A site built mostly from loops asks a binder to satisfy exposed backbone groups while covering small hydrophobic patches set among charged side chains. The putative nuclease ybcO from Enterobacteria phage 82 posed this problem for an antibody Fv. All structures and binding outcomes here are computational predictions, and none comes from an assay.

Target: MADLRKAARGRECQVRIPGVCNGNPETSVLAHIRLTGLCGTGTKPPDLIATIACSACHDEIDRRTHFVDAGYAKECALEGMARTQVIWLKEGVIKA

Starting Fv: VH: QVQLVESGGGVVQPGRSLRLSCAASGFTFSSHDMHWVRQAPGKGLEWVAVIWFYHGEKYSVDSVKGRFTISRDNSKNTLFLQMNSLRAEDTAVYYCAKVDRSGGRNLAMDVWGQGTTVTVSS VL: QSVLTQPPSVSAAPGQKVTISCSGSSSKDLYLYPSWYQQLPGTAPKLLIYDNNKRASGIPDRFSGSKSGTSTTLGITGLQTGDEADYYCGTLYVRKHSYVFGGGTKLTVL

Computed backbone of the complex, before any changes:
């Protein structure tokens, strides 16, 4: 398993919340997505359950900011995860 | 000075095409989302289309999908609206407007042009 | 019909205060902080208020924005005859990646 946190740096945001996304790949990190049953309280989700996210989208999906509905932010995060996983598969970072 | 100047409006028959241009000056064009907004005579504002500074993604109002195409040329600081298959209900003043995205998050259309008039009549 | 609802008109005397409301039909679909635009007769719109309560450059402090629940409000105090215009709220319909304006409010100063 490649270092997904390192692989995410410098990449275009995959969350892309309209009006929130800053479009600056220099701010991008691997942002973990909390889903029921995938991690315990105080435990980070696996790096596979994560999305490449710019700093602004990362703040929004973590609910540090509230510019869009929480449900919509979560949908964007899950779409970002799907796009991120396609990138990992395409580049051989992960194998299906 | 920050400025947007629309051109290309005119009187045309239904079914014809027009291409609107919006010349931008006084700011870094490539760091801005660009919008077209129209206003039919005696009516309110209707958003038409956006082209994001990021990825060049484009979106438009349902009533113009398939007929209108927004585009930009960052090297010429110019926004375009290609309008095909024009209809009488497309008659309006067309404004371009900008959103400064250089600081990231923003939706505010902070500068508008003075508009160009499109009249579609037989 | 617009997803943002404004009263079609409001009126007040010079020197008084007026408010104009902007209500979304569903907050789930909208960016939560609309902007406000003024359109004087025969002119292009101009930005008044963004990010809920921030005034655009050059806008006097008698223009204000606020939010209460699902409704956003433009306030104008010390009304002048030059404030007679159409006022629009606008925001993003996030699921469609499209911008929307309210129907507009005609302010009459009498």
């Amino acid at each position: 398993m490649a270092d997904l946190r390192k692989a995410a740096r410098g990449r275009e945001c995959q969350v892309r919340i309209p009006g929130v996304c800053n479009g600056n790949p220099e701010t991008s990190v691997l942002a973990h997505i909390r889903l029921t049953g995938l991690c315990g309280t105080g435990t980070k989700p696996p790096d596979l359950i994560a999305t490449i996210a710019c700093s602004a989208c990362h703040d929004e999906i973590d609910r540090r900011t509230h510019f869009v509905d929480a449900g919509y932010a979560k949908e964007c995060a899950l779409e970002g995860m799907a796009r991120t996983q396609v990138i990992w598969l395409k580049e051989g970072v992960i194998k299906a | 000075q920050v400025q947007l100047v629309e051109s290309g409006g005119g009187v045309v028959q239904p079914g014809r095409s027009l291409r609107l241009s919006c010349a931008a000056s006084g700011f870094t064009f490539s760091s801005h989302d660009m919008h077209w907004v129209r206003q039919a005579p005696g009516k309110g504002l209707e958003w038409v289309a956006v082209i994001w500074f990021y990825h060049g993604e484009k979106y438009s109002v349902d009533s113009v999908k398939g007929r209108f195409t927004i585009s930009r040329d960052n090297s010429k600081n110019t926004l375009f609206l290609q309008m095909n298959s024009l209809r009488a209900e497309d008659t309006a003043v067309y404004y371009c407007a900008k959103v400064d995205r250089s600081g990231g998050r923003n939706l505010a259309m902070d500068v508008w042009g003075q508009g160009t008039t499109v009249t579609v009549s037989s | 019909q617009s997803v943002l609802t404004q009263p079609p008109s409001v009126s007040a005397a010079p020197g008084q205060k007026v408010t104009i409301s902007c209500s979304g039909s569903s907050s789930k679909d909208l960016y939560l902080y609309p902007s406000w635009y003024q359109q004087l007769p025969g002119t292009a719109p101009k930005l008044l208020i963004y990010d809920n309560n921030k005034r655009a450059s050059g806008i006097p402090d008698r223009f204000s924005g606020s939010k209460s629940g699902t409704s956003t409000t433009l306030g104008i105090t010390g009304l002048q005859t030059g404030d007679e215009a159409d006022y629009y709220c606008g925001t993003l319909y996030v699921r469609k990646h499209s911008y929307v304006f309210g129907g507009g409010t005609k302010l009459t100063v009498l």

Binder residues carry H: (heavy) or L: (light), target residues have no prefix, and numbering is sequential along each chain. Each variant was made from the template, the best design at that point.

In the starting model, L:Y31, L:L32, L:Y33 and H:R105 surrounded F67. L:L92 and L:H97 lay against P18, and H:L107 against G19. L:V94 and L:R95 met the helix bearing Y72 and E75, while H:H55 hydrogen-bonded to E12.

L:L32D, in CDR-L1, ranked worse than the template. Aspartate kept leucine's main-chain hydrogen bond and packing with F67, although L:V94 lost its backbone bond to Y72. A carboxylate is costly to desolvate, which may have made it a poor neighbour for a phenyl ring near the acidic D69.

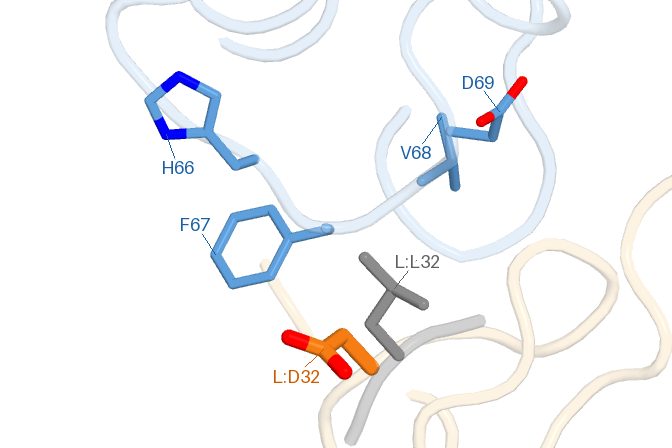
L:L32D beside target H66, F67, V68 and D69, with the old side chain gray, the new one orange and target residues blue. Only one of the repeated predictions is pictured each time, with dashes for its possible hydrogen bonds; the text goes by what most predictions agree on, which may be fewer bonds.

With L:V94P, in CDR-L3, predicted affinity fell. Proline preserved both the packing and the backbone hydrogen bond with Y72, and also reached V68. These contacts did not explain the decline, though the ring may have constrained the loop unfavorably.

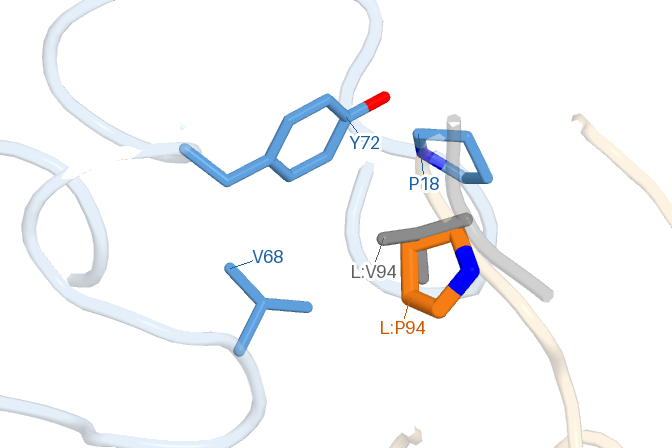
L:V94P with target P18, V68 and Y72.

L:Y31M, in CDR-L1, was predicted to be deleterious. Methionine touched G19 and F67 as tyrosine had, while the bond from L:V94 to Y72 disappeared. A flat, rigid ring probably spanned the two target loops better than a flexible chain.

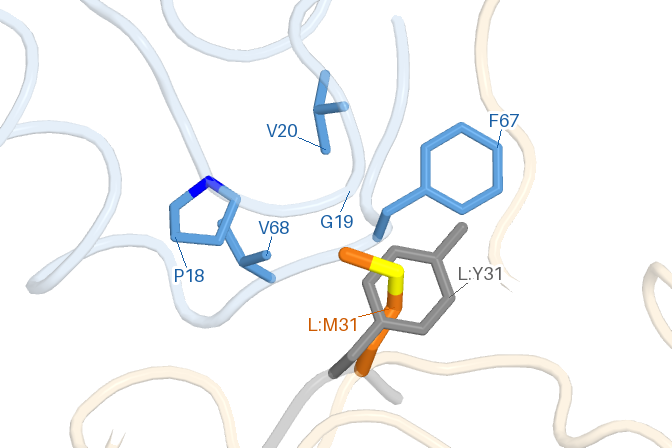
L:Y31M with target P18, G19, V20 and F67.

The predicted effect of L:R95H, in CDR-L3, was negative. Histidine still rested against Y72 but gave up arginine's salt bridge to E75. Shorter and mostly uncharged, it seemed unable to replace that pairing, despite a new hydrogen bond from L:H97 to Y72.

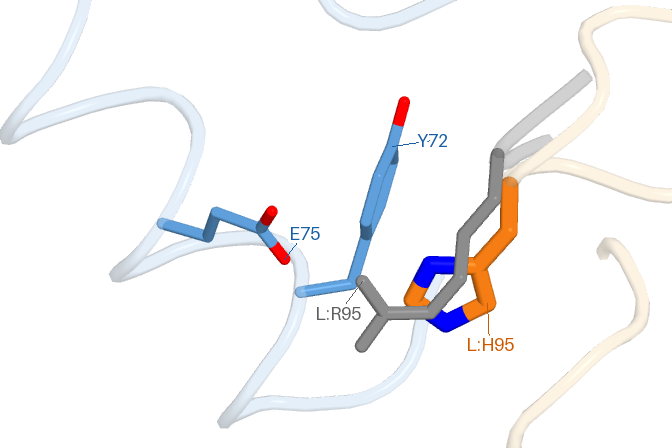
L:R95H with target Y72 and E75.

H:Y54F + L:Y31L + L:L32N was inferior by the score. In CDR-H2, phenylalanine settled against G23, whereas tyrosine had only grazed R16 and C21. Leucine retained contact with G19 and F67, and asparagine kept the F67 interactions while adding a hydrogen bond to the H66 backbone. Losing the L:Y31 ring was a plausible cost, given the methionine result, but the swaps could not be separated.

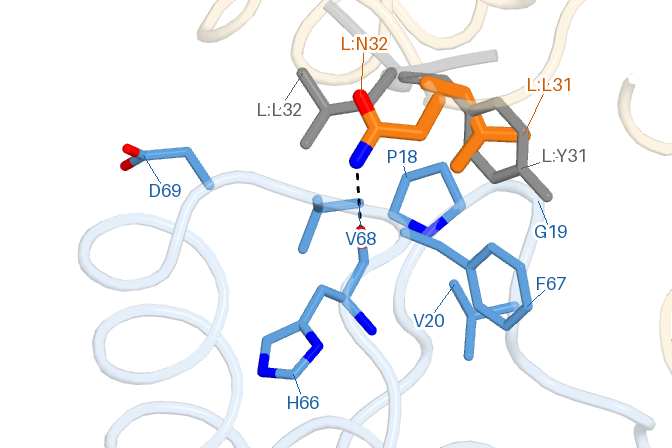
L:Y31L + L:L32N with target G19, H66, F67 and their neighbours.

H:H55K + L:V94T + L:R95H ranked far worse. Lysine turned the CDR-H2 hydrogen bond with E12 into a salt bridge, and threonine held valine's contacts with Y72. Histidine again lost the bridge to E75. That swap had been unfavorable alone, and the steeper decline suggested a further cost from one or both of its companions.

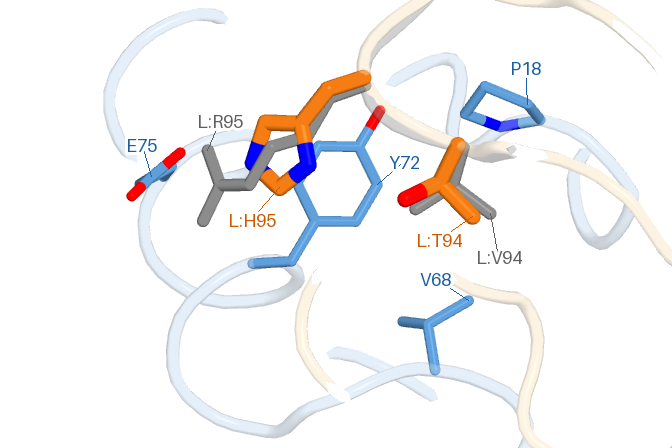
L:V94T + L:R95H with target P18, V68, Y72 and E75.

With L:L92I, in CDR-L3, predicted affinity rose slightly. Both isomers lay against P18, so the contacts offered no clear explanation; the shifted branch may have fitted the proline ring a little better. This variant replaced the starting design as the template.

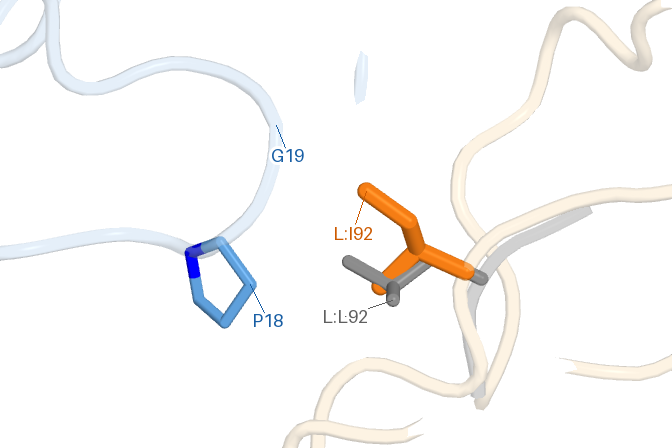
L:L92I with target P18 and G19.

H:N106Q + H:L107V + L:L32H was predicted to be beneficial. In CDR-H3, glutamine brushed G19 where asparagine had made no lasting contact, and valine covered G19 as leucine had. Histidine maintained the main-chain bond to F67 and the template's packing against F67 and V68. An imidazole can offer both a flat face and polar atoms, which might suit this loop, but no single swap could be credited. All three were carried forward.

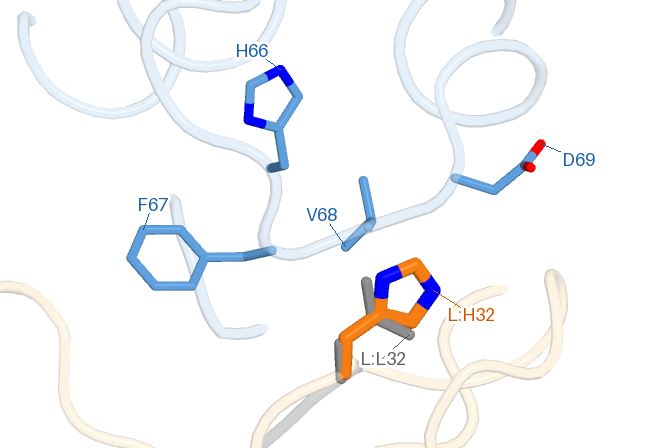
L:L32H with target H66, F67, V68 and D69.

L:Y31V ranked worse than the new template. Tyrosine's packing against G19 and F67 dwindled to glancing contacts, while H:W52 lost P18 and H:H55 lost its bond to E12. Valine was probably too short to fill the space. Together with the methionine and leucine variants, this suggested that hydrophobicity alone could not replace the ring.

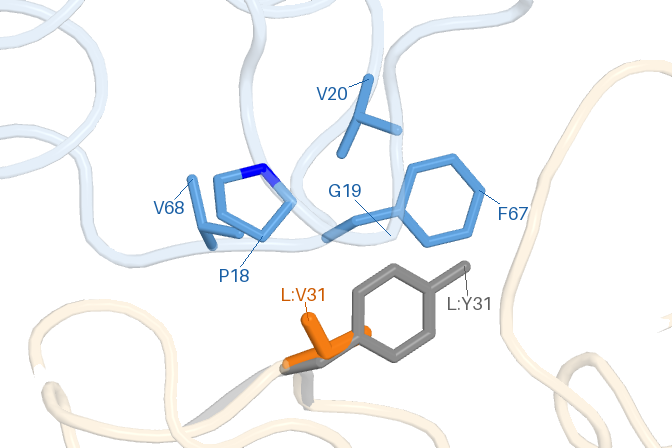
L:Y31V with target P18, G19, F67 and V68.

For L:K28N + L:R95L + L:H97L, predicted affinity fell sharply. The Fv adopted a different pose, and asparagine lacked lysine's CDR-L1 contact with D69. L:L95 left Y72 and E75 to lie against R83 and form a backbone hydrogen bond to R16, while L:L97 touched R16 and C21 as well as P18. Removing basic groups near acidic residues may have unsettled the original orientation, though each swap's share was unknown.

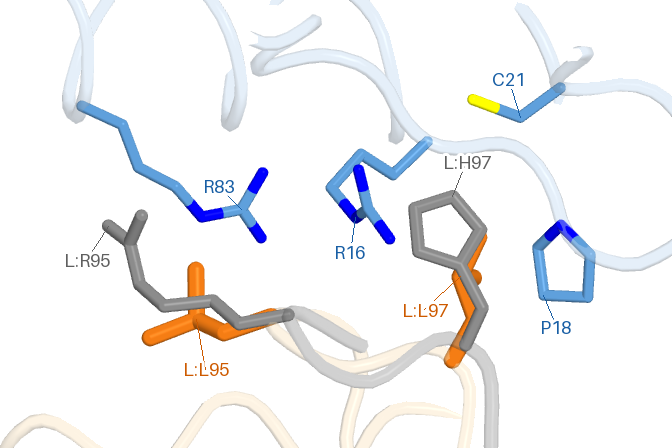
L:R95L + L:H97L with target R16, P18, C21 and R83, the old binder overlaid on the new pose.

H:D100L, in CDR-H3, was superior by the score. Neither aspartate nor leucine made a persistent contact with the target, so direct interactions did not account for the gain. Removing a charge or improving packing within the antibody might have steadied the loop. The swap joined the template.

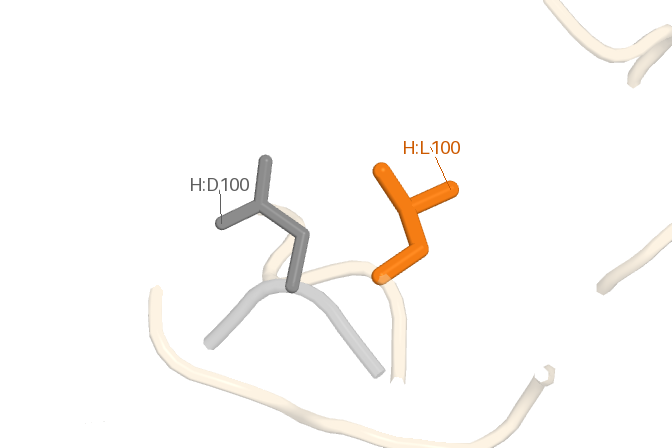
H:D100L, with no target residue close enough to be drawn.

H:Y54Q was predicted to be roughly neutral. In the template, tyrosine hydrogen-bonded to the C13 backbone and lay against R16 and G23; glutamine bonded to E12 instead. Contacts elsewhere were both gained and lost, so one arrangement apparently balanced the other. The template kept tyrosine.

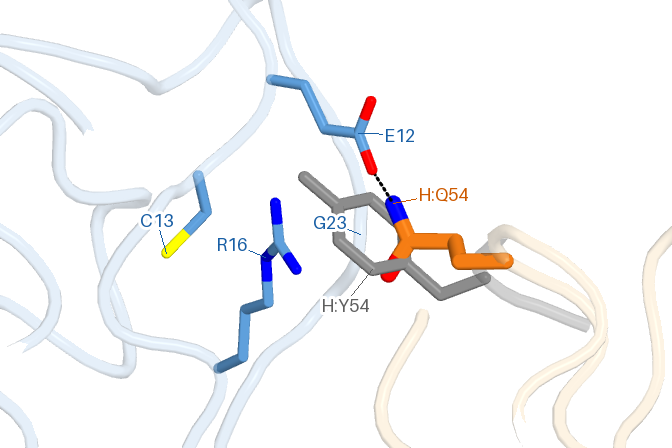
H:Y54Q with target E12, C13, R16 and G23.

The CDR-H3 variant H:G104I + H:R105M + H:V107S had a negative predicted effect. Where glycine had scarcely reached the target, isoleucine made main-chain hydrogen bonds with G19 and C21 and leaned on C21. However, methionine lost arginine's bond to the G19 backbone and its contact with F67, and serine no longer covered G19. The losses seemed to outweigh the new bonds, although none was isolated here.

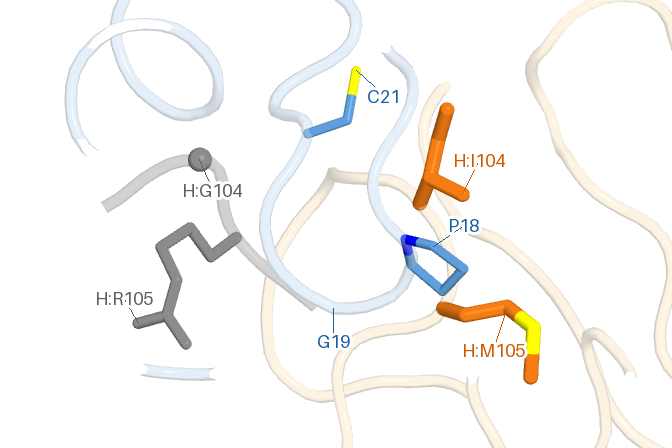
H:G104I + H:R105M with target P18, G19 and C21, the old binder overlaid on the new pose.

H:R105V ranked far worse than the template. Valine only skimmed G19 and V20, whereas arginine had linked the G19 backbone to F67. Packing also lapsed between H:W52 and P18, H:Y54 and R16, and L:Y31 and G19. Arginine's long stem and hydrogen-bonding tip probably let it engage both loops, which neither valine nor methionine had done.

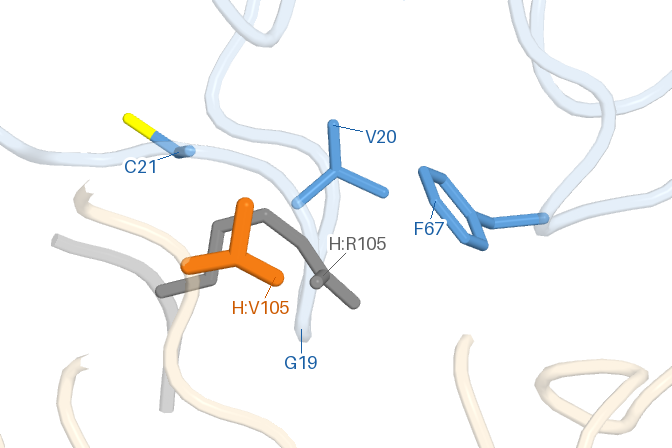
H:R105V with target G19, V20, C21 and F67.

L:Y33Q, in CDR-L1, left predicted affinity about unchanged. Glutamine lay against F67 as tyrosine had. H:R105 and L:H32 lost hydrogen bonds to the G19 and H66 backbones, while new packing appeared at G19 and C21. An aromatic ring seemed dispensable here, but the swap was not carried forward.

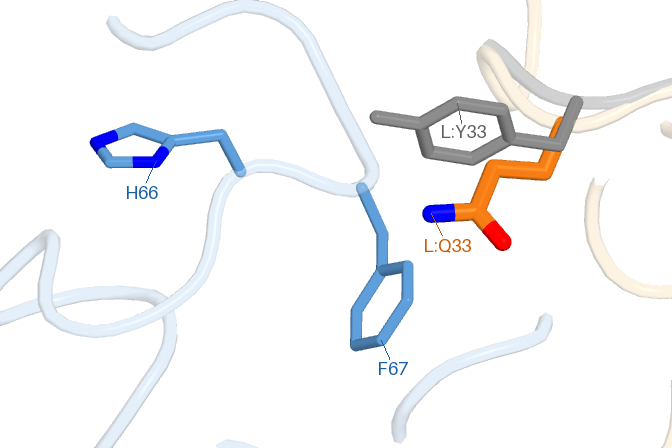
L:Y33Q with target H66 and F67.

The best design overall was H:D100L + H:N106Q + H:L107V + L:L32H + L:L92I. It ranked far better than the start, and its interface was predicted with confidence.

Final Fv: VH: QVQLVESGGGVVQPGRSLRLSCAASGFTFSSHDMHWVRQAPGKGLEWVAVIWFYHGEKYSVDSVKGRFTISRDNSKNTLFLQMNSLRAEDTAVYYCAKVLRSGGRQVAMDVWGQGTTVTVSS VL: QSVLTQPPSVSAAPGQKVTISCSGSSSKDLYHYPSWYQQLPGTAPKLLIYDNNKRASGIPDRFSGSKSGTSTTLGITGLQTGDEADYYCGTIYVRKHSYVFGGGTKLTVL

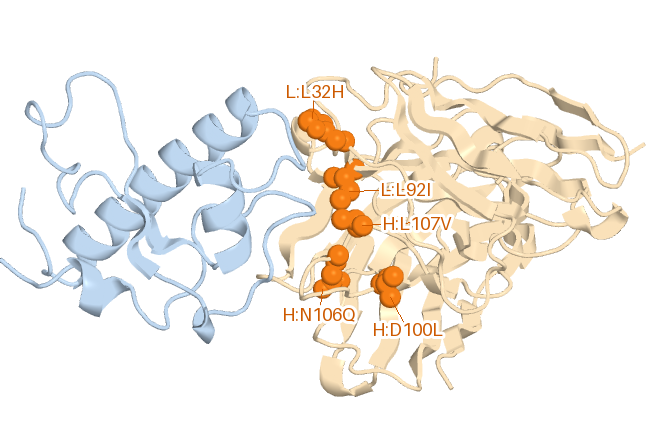
The final complex, with the target pale blue, the binder pale orange and side chains that differ from the start as orange spheres.

Against this target, the predictions favored a binder that held the P18–G19 loop and F67 together, using an aromatic ring at L:31 and arginine at H:105. They also favored arginine at L:95, lying along Y72 and pairing with E75. Isoleucine at L:92 had a slight edge against P18, and leucine was preferred to aspartate at H:100 despite making no steady target contact. Histidine at L:32, which bonded to the H66, F67 and D69 backbones in the final model, was supported only as part of a set with H:Q106 and H:V107. H:54 and L:33 each tolerated glutamine.

The changes to avoid, by these predictions, were aliphatic replacements for L:Y31, aspartate at L:32, proline at L:94 and the loss of either H:R105 or L:R95. New hydrogen bonds or salt bridges elsewhere did not rescue any variant that gave up one of those arginines.